# Substitutions in a nanobody against Streptomyces diadenosine tetraphosphate hydrolase

The target was diadenosine tetraphosphate hydrolase from Streptomyces.

Target sequence: MDEGWREDRVASALRGENPAVLRRLDAGFAVLAEAQFLPGHALLLGDDPTVRRFAELPRERRVAFLADVDRLAGAVEETCRALDPACSGVDVELPGSGGPVAAVWPRYRWEPVDLRDRSVRRYPEERWRDPFFALGRGHDGLRSALRAALDRSAEDGPAGA

Starting nanobody, numbered sequentially along the chain: QVQLQESGGGLVQPGGSLRLSCAASGLTDSVIAMGWFRQAPGKEREFVAMIDRGGAYIDYADSVKGRFTISRDNGKNTVYLQMDSLKPEDTAVYYCAAASPDVVSFDREKYFDSWGQGTQVTVSS

This is the structural model for those sequences.
């Protein structure tokens, strides 16, 4: 199985060869993230691999990207709440460097008390590397549900971009 | 703190079907996954199937893919294992298991920290 898409996420997505892609949005690709210890963890990958920092985008493109983040966050929250009533919402991160990439993290009431309602970065490194929760074919149902939610949001989204 | 009770085992002909159930009780709010393992006489216990509490992740051992289906009820305190196209090599004691969010392990069996007593499945030719 070719795993090269893990090393070249945006380029593989542009070629239609990235199995993590949920849907192409206006300014990026919605994808499932590698670490699924919080099920539904997703990313919005900016669709221009030459852009190194979010602020380098023209204002209109930054606004389009943030609208896509809102769309992805809504789909993740809808899906994860439907799957698990313990889902309490989503967190969003948008670092200023490393290319335009936003992370969406569903959060759950079952999270350990010392990690609940805190930055996901407090989770131990072992959890991030746990092969039990790594993205794989066991997540096909999640992938389908998220894709369906994103498809519904396109039907209800604003006219034109 | 979580109690697991299996039911539905029995004797069945090859090619037949059984449905196992596992009811969880006690402090079930922290259960994030449930699954099934099995142990044949003289063999190590082996993974069969699992489902996380939201159904976002479902996995099967290769030996049962396409024949077994794991599911859970609306209350999410009971999981089922539908076993179709049963073979003599499926004969084993089937154990229900549950995982909590505090355990981190690369070993699937050690990931599950609560276990039922087991139910016998016998597939006789």
């Amino acid at each position: 199985m070719d795993e090269g898409w893990r090393e070249d996420r945006v380029a593989s997505a542009l070629r239609g060869e990235n199995p993590a892609v949920l849907r192409r949005l206006d300014a990026g690709f919605a994808v499932l993230a590698e670490a699924q210890f919080l099920p539904g963890h997703a990313l919005l990958l900016g669709d221009d691999p030459t852009v190194r920092r979010f602020a380098e985008l023209p204002r209109e493109r930054r606004v389009a990207f943030l609208a896509d983040v809102d769309r992805l966050a809504g789909a993740v929250e809808e899906t994860c709440r439907a799957l698990d009533p313990a889902c309490s919402g989503v967190d969003v991160e948008l670092p200023g460097s490393g290319g335009p990439v936003a992370a969406v993290w569903p959060r759950y009431r079952w999270e350990p008390v010392d990690l609940r309602d805190r930055s996901v970065r407090r989770y131990p490194e072992e959890r991030w590397r746990d092969p039990f929760f790594a993205l794989g074919r066991g997540h096909d149902g999640l992938r389908s549900a998220l894709r369906a939610a994103l498809d519904r949001s396109a039907e209800d989204g604003p006219a034109g971009a | 703190q979580v109690q697991l009770q299996e039911s539905g085992g029995g004797l069945v002909q090859p090619g037949g079907s059984l449905r196992l159930s596992c009811a969880a009780s006690g402090l079930t709010d922290s259960v994030i996954a449930m699954g099934w393992f099995r142990q044949a006489p003289g063999k190590e216990r082996e993974f069969v199937a699992m489902i996380d509490r939201g159904g976002a992740y479902i996995d099967y051992a290769d030996s049962v893919k396409g024949r077994f289906t794991i599911s859970r009820d609306n209350g999410k305190n009971t999981v089922y294992l539908q076993m179709d196209s049963l073979k003599p090599e499926d004969t084993a004691v089937y154990y229900c298991a549950a995982a909590s969010p505090d355990v981190v392990s690369f070993d699937r069996e050690k990931y599950f920290d609560s276990w039922g007593q087991g139910t016998q499945v016998t597939v006789s030719s």

All structures and binding outcomes described here were computed rather than measured.

## Design 1: I32V, R53S, Y57H and Y111W

The starting nanobody served as the first template. Its I32 (CDR1) and R53 (CDR2) lay against target W110, and R53 formed a salt bridge with target D84. Y57 (CDR2) contacted target G138 and H139, while Y111 (CDR3) met target F132 and F133. The four substitutions together ranked far worse. No reliable complex emerged, possibly in part because serine cannot replace the salt bridge.

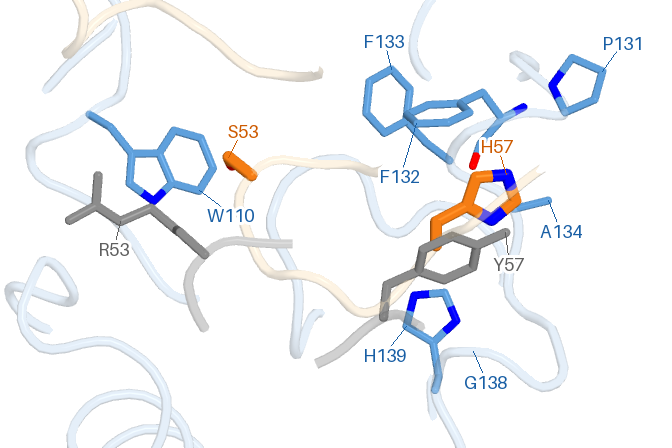
Y57H and R53S, with old side chains in gray, new ones in orange, and target residues including W110, G138 and H139 in blue. In every panel, a dashed line is a polar contact in that particular model; the text counts only contacts that most of the models share.

## Design 2: I58N and Y111L

The backbone of I58 in CDR2 was hydrogen-bonded to that of target G138, and Y111 rested on target F132 and F133. Changing both was predicted to weaken binding. N58 kept the backbone bond, whereas L111 reached only F132, and binder I32 picked up F133. Reduced aromatic packing or a less suitable side chain at position 58 could have been responsible.

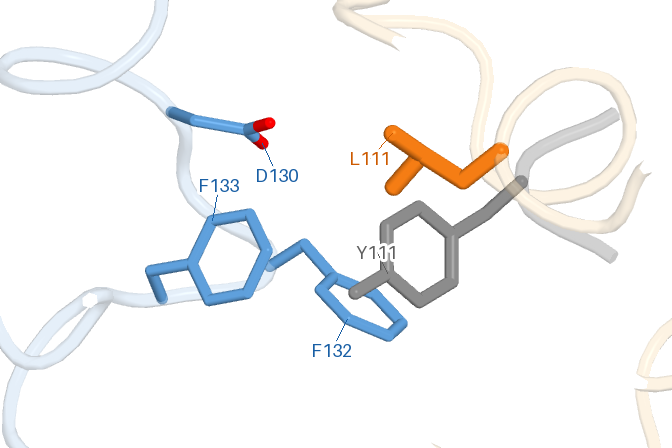
Y111L beside target D130, F132 and F133.

## Design 3: Y57F and Y111G

These substitutions removed the hydroxyl from Y57, beside target G138 and H139, and the whole side chain from Y111, beside target F132 and F133. The design was superior by the score and became the template.

F57 retained the tyrosine's contacts, while G111 only grazed F132. Elsewhere, binder I32 gained target F133, binder A99 gained target F132, and binder S105 formed a backbone hydrogen bond to target D130. Removing the bulky ring may have let CDR3 settle more closely, although neither substitution was tested alone.

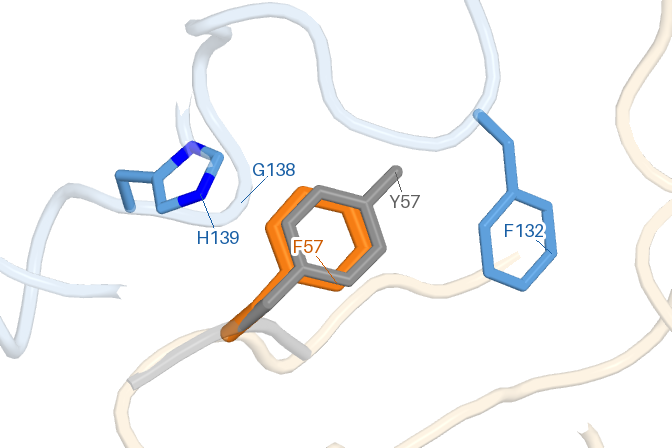
Y57F with target F132, G138 and H139.

## Design 4: S105K and R108D

In CDR3, S105 made the backbone bond to target D130, and R108 leaned on target F132. Introducing lysine and aspartate was computed to be unfavorable. K105 scarcely reached D130 despite their opposite charges, and D108 had no stable partner. Binder F106 gained contacts with target D130, F132 and F133, but A99 lost target F132 and V104 lost target E126. A short carboxylate was probably a poor neighbor for the F132 ring.

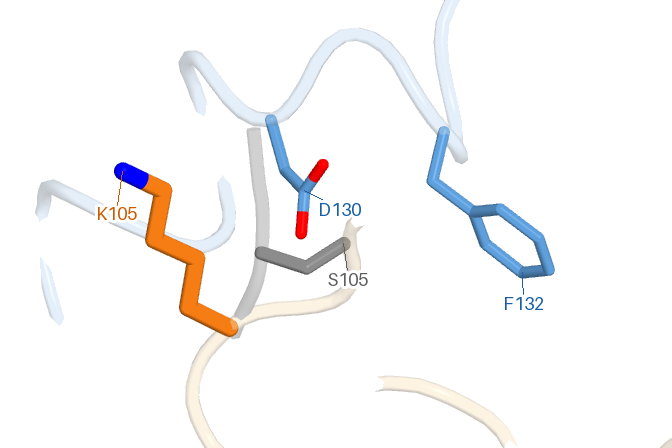
S105K near target D130 and F132.

## Design 5: R53N, V103W, V104A and F112R

R53 engaged target D84 and W110. In CDR3, V103 brushed target R127, D130 and F133, V104 contacted target E126 and D130, and F112 lay against target F132. This combination was predicted to be severely damaging, and the nanobody could not be placed with confidence. Losing both a salt bridge and an aromatic contact was a plausible cause.

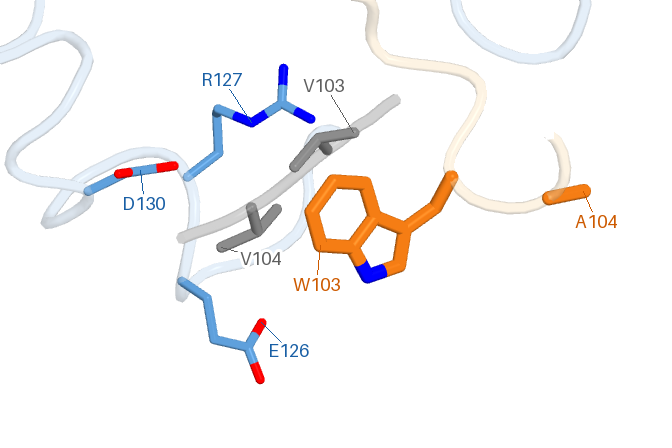
V103W and V104A overlaid on the template pose, with target E126, R127 and D130.

## Design 6: D29G and F112S

D29 in CDR1 made marginal contact with target W110, whereas F112 packed against target F132. With glycine and serine in their places, the design ranked far worse and yielded no dependable pose. Loss of the F112 ring seemed the likelier explanation, though glycine might also have loosened CDR1.

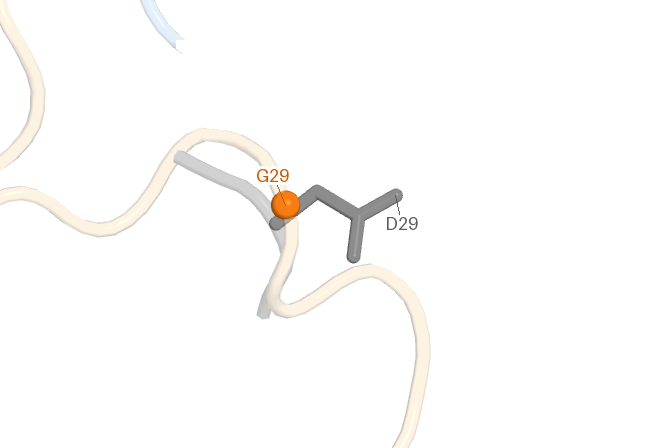
D29G, with no target residue near enough to be drawn.

## Design 7: R53S, P101Y, D102Y and D107I

R53 paired with target D84, and P101 in CDR3 sat against target W110 and P112 with a backbone bond to target R127. D102 lightly touched target P112 and R127, as D107 did target F132. The substitutions were predicted to weaken binding greatly. The binding mode was left uncertain, perhaps because two partners of W110, R53 and P101, were replaced at once.

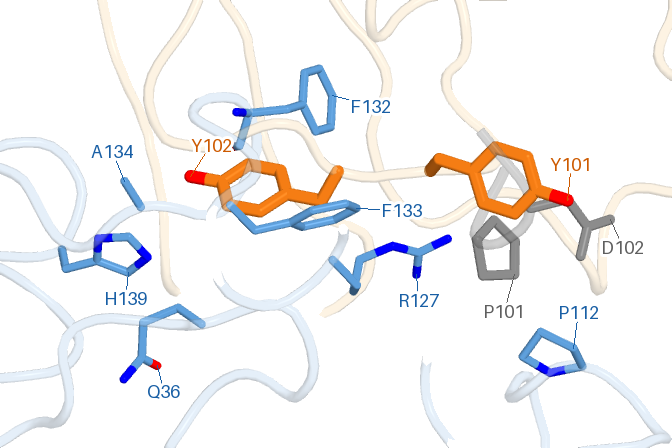
P101Y and D102Y overlaid on the template pose, with target residues including P112, R127 and F133.

## Design 8: G54S, R108I, G111E and F112Y

G54 in CDR2 skirted target L83 and D84. R108 and F112 both contacted target F132, which G111 only just reached. The resulting design was inferior by the score.

S54 and binder A56 gained target L83, and all three new CDR3 residues packed against F132. E111 formed a salt bridge with target R127 but also approached target D130, which lost its backbone bond with binder S105. Repulsion between the carboxylates may have outweighed the added contacts.

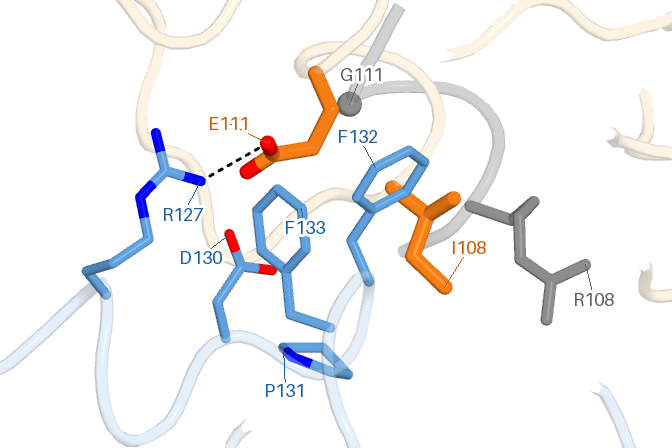
G111E and R108I with target R127, D130, P131, F132 and F133.

## Design 9: F57H and I58H

F57 covered target G138 and H139, next to the backbone bond between I58 and target G138. Two histidines here were computed to be strongly unfavorable. Both the packing and the bond persisted, so the contacts did not explain the result.

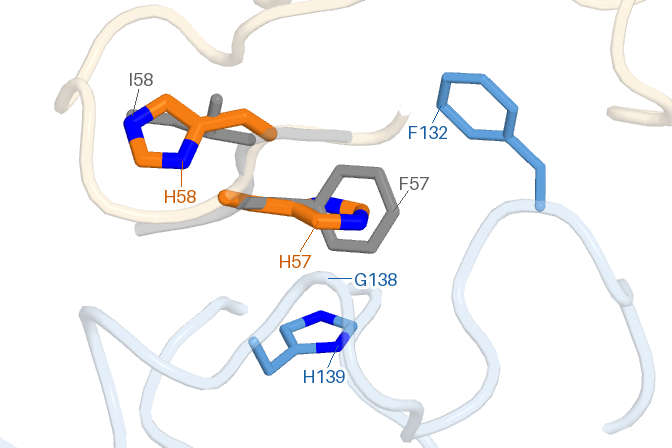
F57H and I58H beside target F132, G138 and H139.

## Design 10: R53Y, A56S, V104Y and G111A

In CDR2, R53 contacted target D84 and W110, and A56 touched target L142. In CDR3, V104 met target E126 and D130, and G111 lay at the edge of target F132. The design was far inferior by the score, with no trustworthy pose. As in the other designs that replaced R53, the missing positive charge may have contributed.

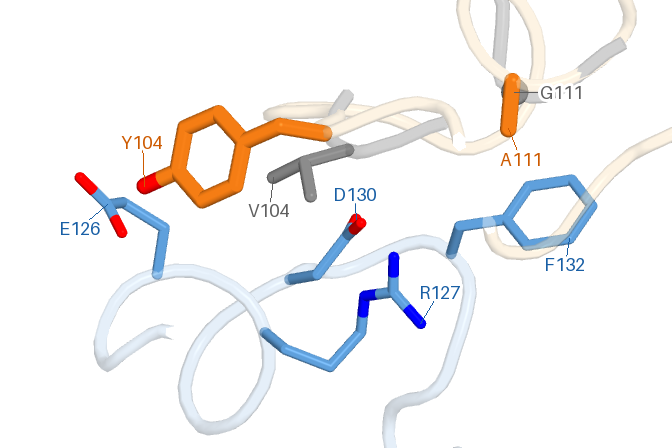
V104Y and G111A overlaid on the template pose, with target E126, R127, D130 and F132.

## Design 11: G54V, P101G, D102S and F112Y

P101 rested on target W110 and P112, and F112 on target F132. G54 had only glancing contact with target L83 and D84, as did D102 with target P112 and R127. A large weakening of binding was predicted for this set.

V54 packed against L83 and D84, while S102 and Y112 behaved much like their predecessors. G101 kept the backbone bond to R127 but lost W110 and P112, suggesting that the proline ring had supplied useful surface as well as rigidity.

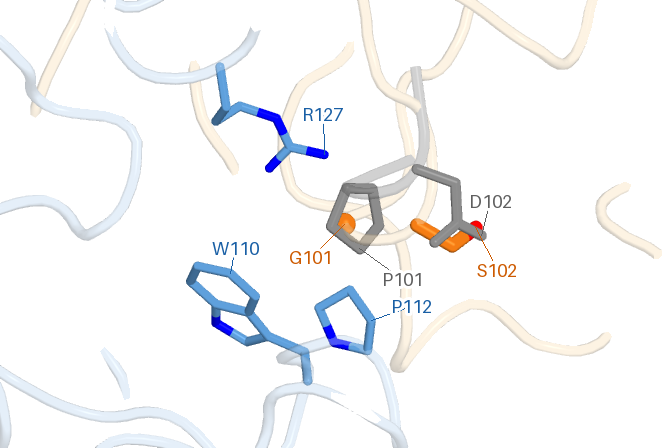
P101G and D102S near target W110, P112 and R127.

## Design 12: A56N and I58P

A56 touched target L142, and I58 paired with the backbone of target G138. Asparagine and proline at these positions were predicted to be highly damaging, and no convincing complex was obtained. Proline lacks an amide hydrogen and could have disrupted the backbone pairing, while polar asparagine may have suited the leucine poorly.

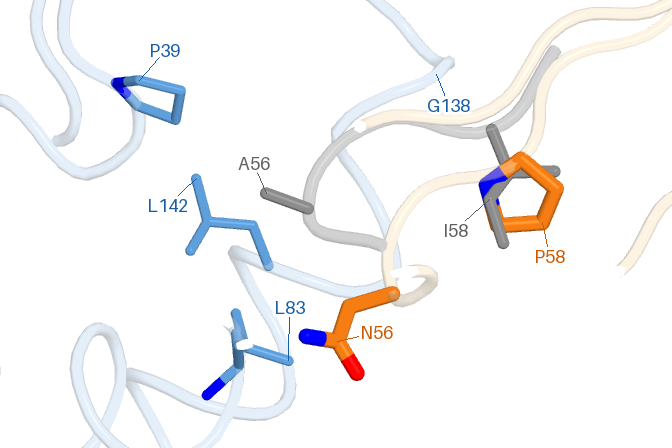
A56N and I58P overlaid on the template pose, with target P39, L83, G138 and L142.

## Design 13: A56F, D102G, D107T and R108I

A56 packed against target L142 alone, and R108 against target F132. D102 was on the fringe of target P112 and R127, and D107 on that of F132. These substitutions were predicted to strengthen binding, and all four were carried forward in the new template.

F56 reached target P39, C80, L83, D84 and Y108 as well as L142. I108 maintained the F132 contact, while G102 and T107 remained peripheral. Target R137 gained a salt bridge with binder D59 and a backbone hydrogen bond from framework Y60. Filling a largely hydrophobic pocket with F56 offered a likely explanation, but its contribution was not isolated.

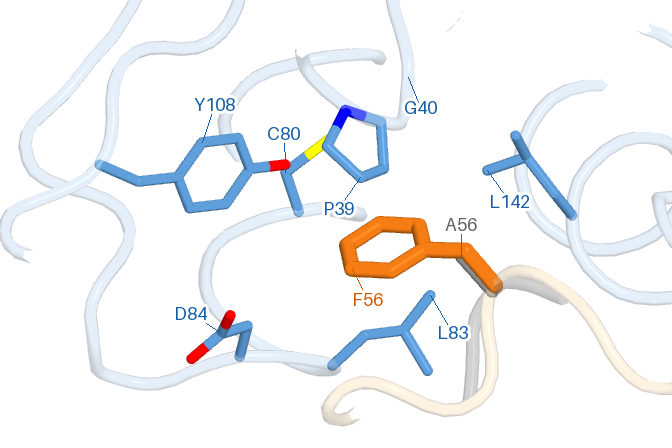
A56F among target P39, G40, C80, L83, D84, Y108 and L142.

## Design 14: G54V and D59Q

G54 lay just within reach of target L83 and D84. D59 in CDR2 contacted target G138 and formed the salt bridge with target R137. The double substitution ranked far worse than the template.

V54 packed against L83 and D84, but binder R53 lost its packing against D84. Q59 made no lasting contact, and R137 also lost its bonds to framework Y60 and D62. The charge of D59 may have organized this polar cluster, and valine may have crowded R53.

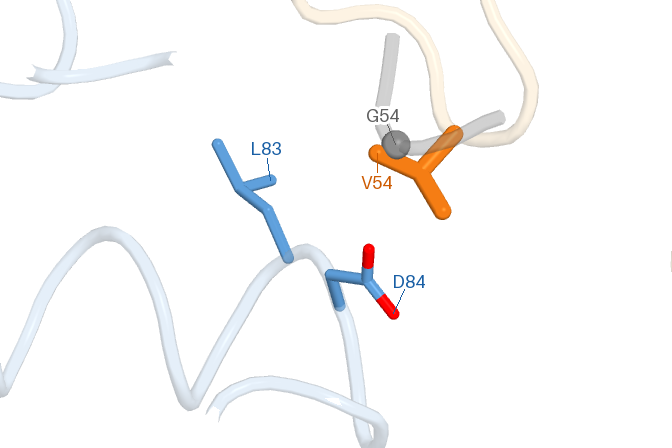
G54V next to target L83 and D84.

## Design 15: F57L and F112V

Aliphatic side chains replaced two rings, F57 on target G138 and H139 and F112 on target F132. The exchange was computed to be very unfavorable. L57 held the same partners, but V112 disengaged, and binder D59 lost target R137 and G138. Valine was probably too short to reach F132, and either substitution might have shifted CDR2.

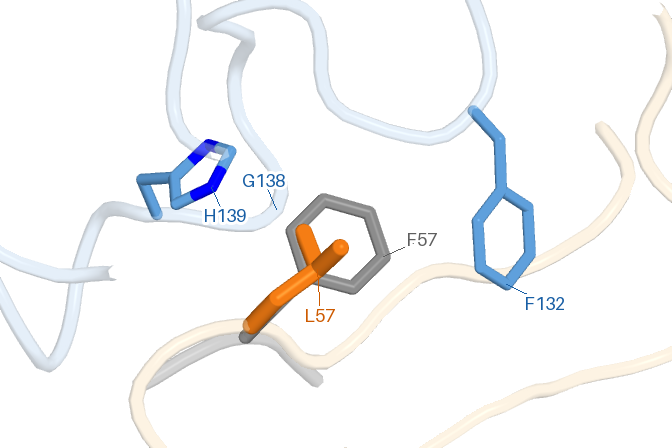
F57L with target F132, G138 and H139.

## Design 16: I32L, D52N, F57G and D59E

I32 spanned target W110 and F133. In CDR2, D52 grazed target P39, F57 covered target G138 and H139, and D59 paired with target R137. This design ranked worse.

L32 kept both aromatic partners, and E59 kept the salt bridge. N52 hydrogen-bonded to the backbone of target R137 and G138, while binder G55, F56 and G57 all made new backbone bonds to the target. However, those of I58 and Y60 disappeared, and F56 lost target C80. Glycine may have allowed CDR2 to rearrange, with the new bonds failing to repay what was lost.

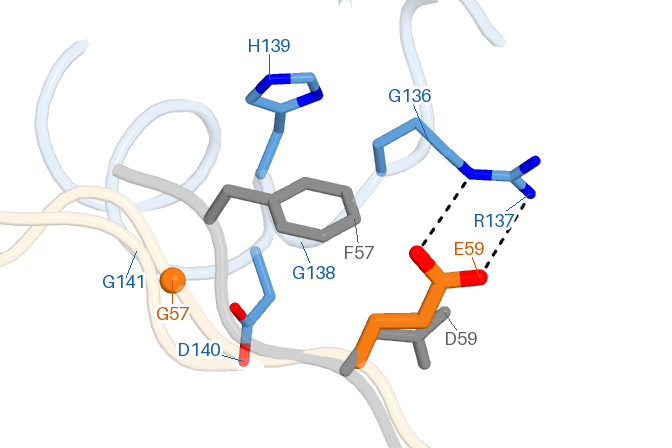
D59E and F57G along target residues G136 to G141.

## Design 17: D52N, F56Y, D59N and I108L

D52 bordered target P39, F56 occupied the pocket beside target L142, D59 paired with target R137, and I108 touched target F132. Together, these substitutions were predicted to be severely damaging.

Y56 no longer reached target C80, D84 or Y108, and neither asparagine held a steady contact. L108 stayed on F132, but hydrogen bonds from binder Y60 to target R137 and binder S105 to target D130 were lost. The pocket may have accommodated a hydroxyl poorly, and neutralizing position 59 again coincided with fewer bonds to R137.

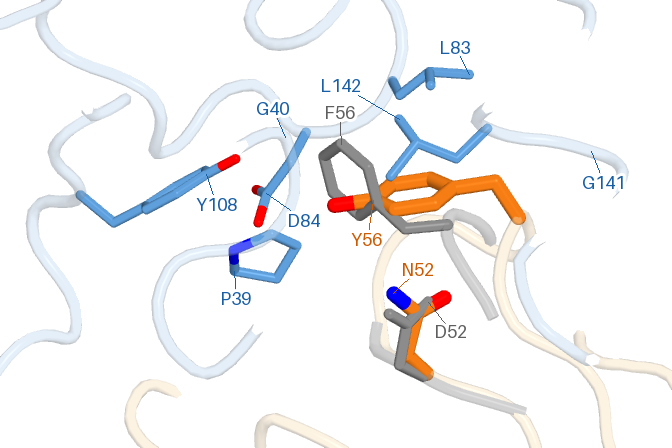
F56Y and D52N with target residues including P39, L83, D84, Y108 and L142.

## Design 18: D52Q and F57P

D52 had slight contact with target P39, and F57 lay over target G138 and H139. By the score, the substituted design was greatly inferior. Its pose could not be resolved, possibly because proline both removed the aromatic ring and distorted the backbone beside I58.

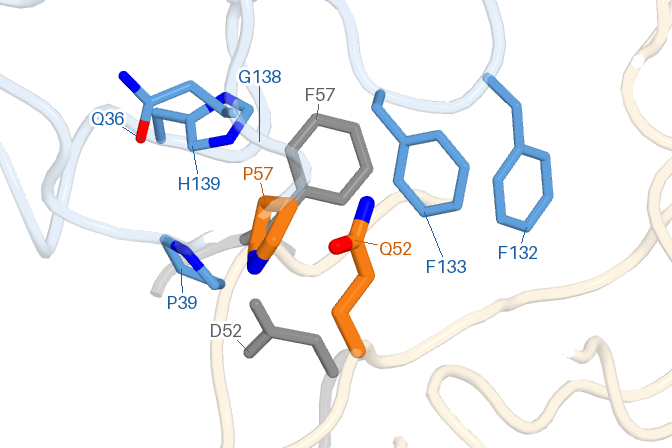
F57P and D52Q with target residues including P39, G138 and H139.

## Combined substitutions: A56F, Y57F, D102G, D107T, R108I and Y111G

Design 13, which included the substitutions of design 3, was the best overall. It ranked far better than the starting nanobody, and its interface was predicted with confidence.

Final sequence: QVQLQESGGGLVQPGGSLRLSCAASGLTDSVIAMGWFRQAPGKEREFVAMIDRGGFFIDYADSVKGRFTISRDNGKNTVYLQMDSLKPEDTAVYYCAAASPGVVSFTIEKGFDSWGQGTQVTVSS

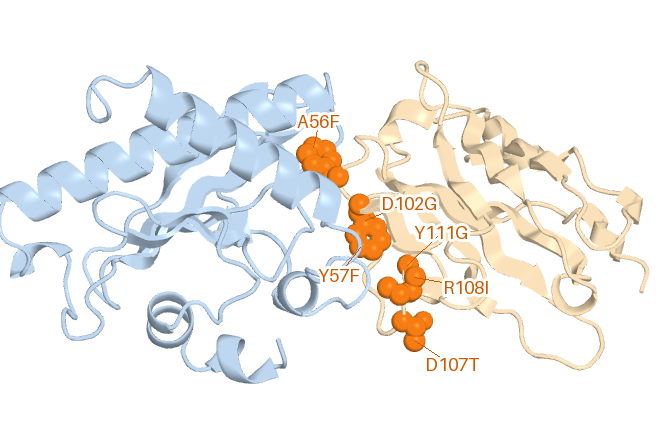
The whole final complex, with the target in pale blue, the binder in pale orange and side chains that differ from the start as orange spheres.

In CDR2, the predictions favored phenylalanine at position 56, in the pocket lined by target P39, C80, L83, Y108 and L142, and at position 57, over target G138 and H139. Beside them, I58 supplied backbone pairing with target G138. Complementary charges flanked this segment, with arginine at 53 for target D84 and an acidic residue at 59 for target R137, supported by framework Y60 and D62.

Elsewhere, the predictions favored nonpolar cover for the target's aromatic residues. Binder I32 and P101 met target W110, while binder M50, A99, I108 and F112 surrounded target F132. The preferred CDR3 also had glycine at 111 and serine at 105, the latter hydrogen-bonded to target D130.

The predictions argued against replacing binder R53, P101 or F112, neutralizing D59, or introducing valine at 54, polar groups at 56, proline or histidine at 57 and 58, or acidic residues at 108 and 111. Because every design combined substitutions, these preferences for individual positions remained inferences.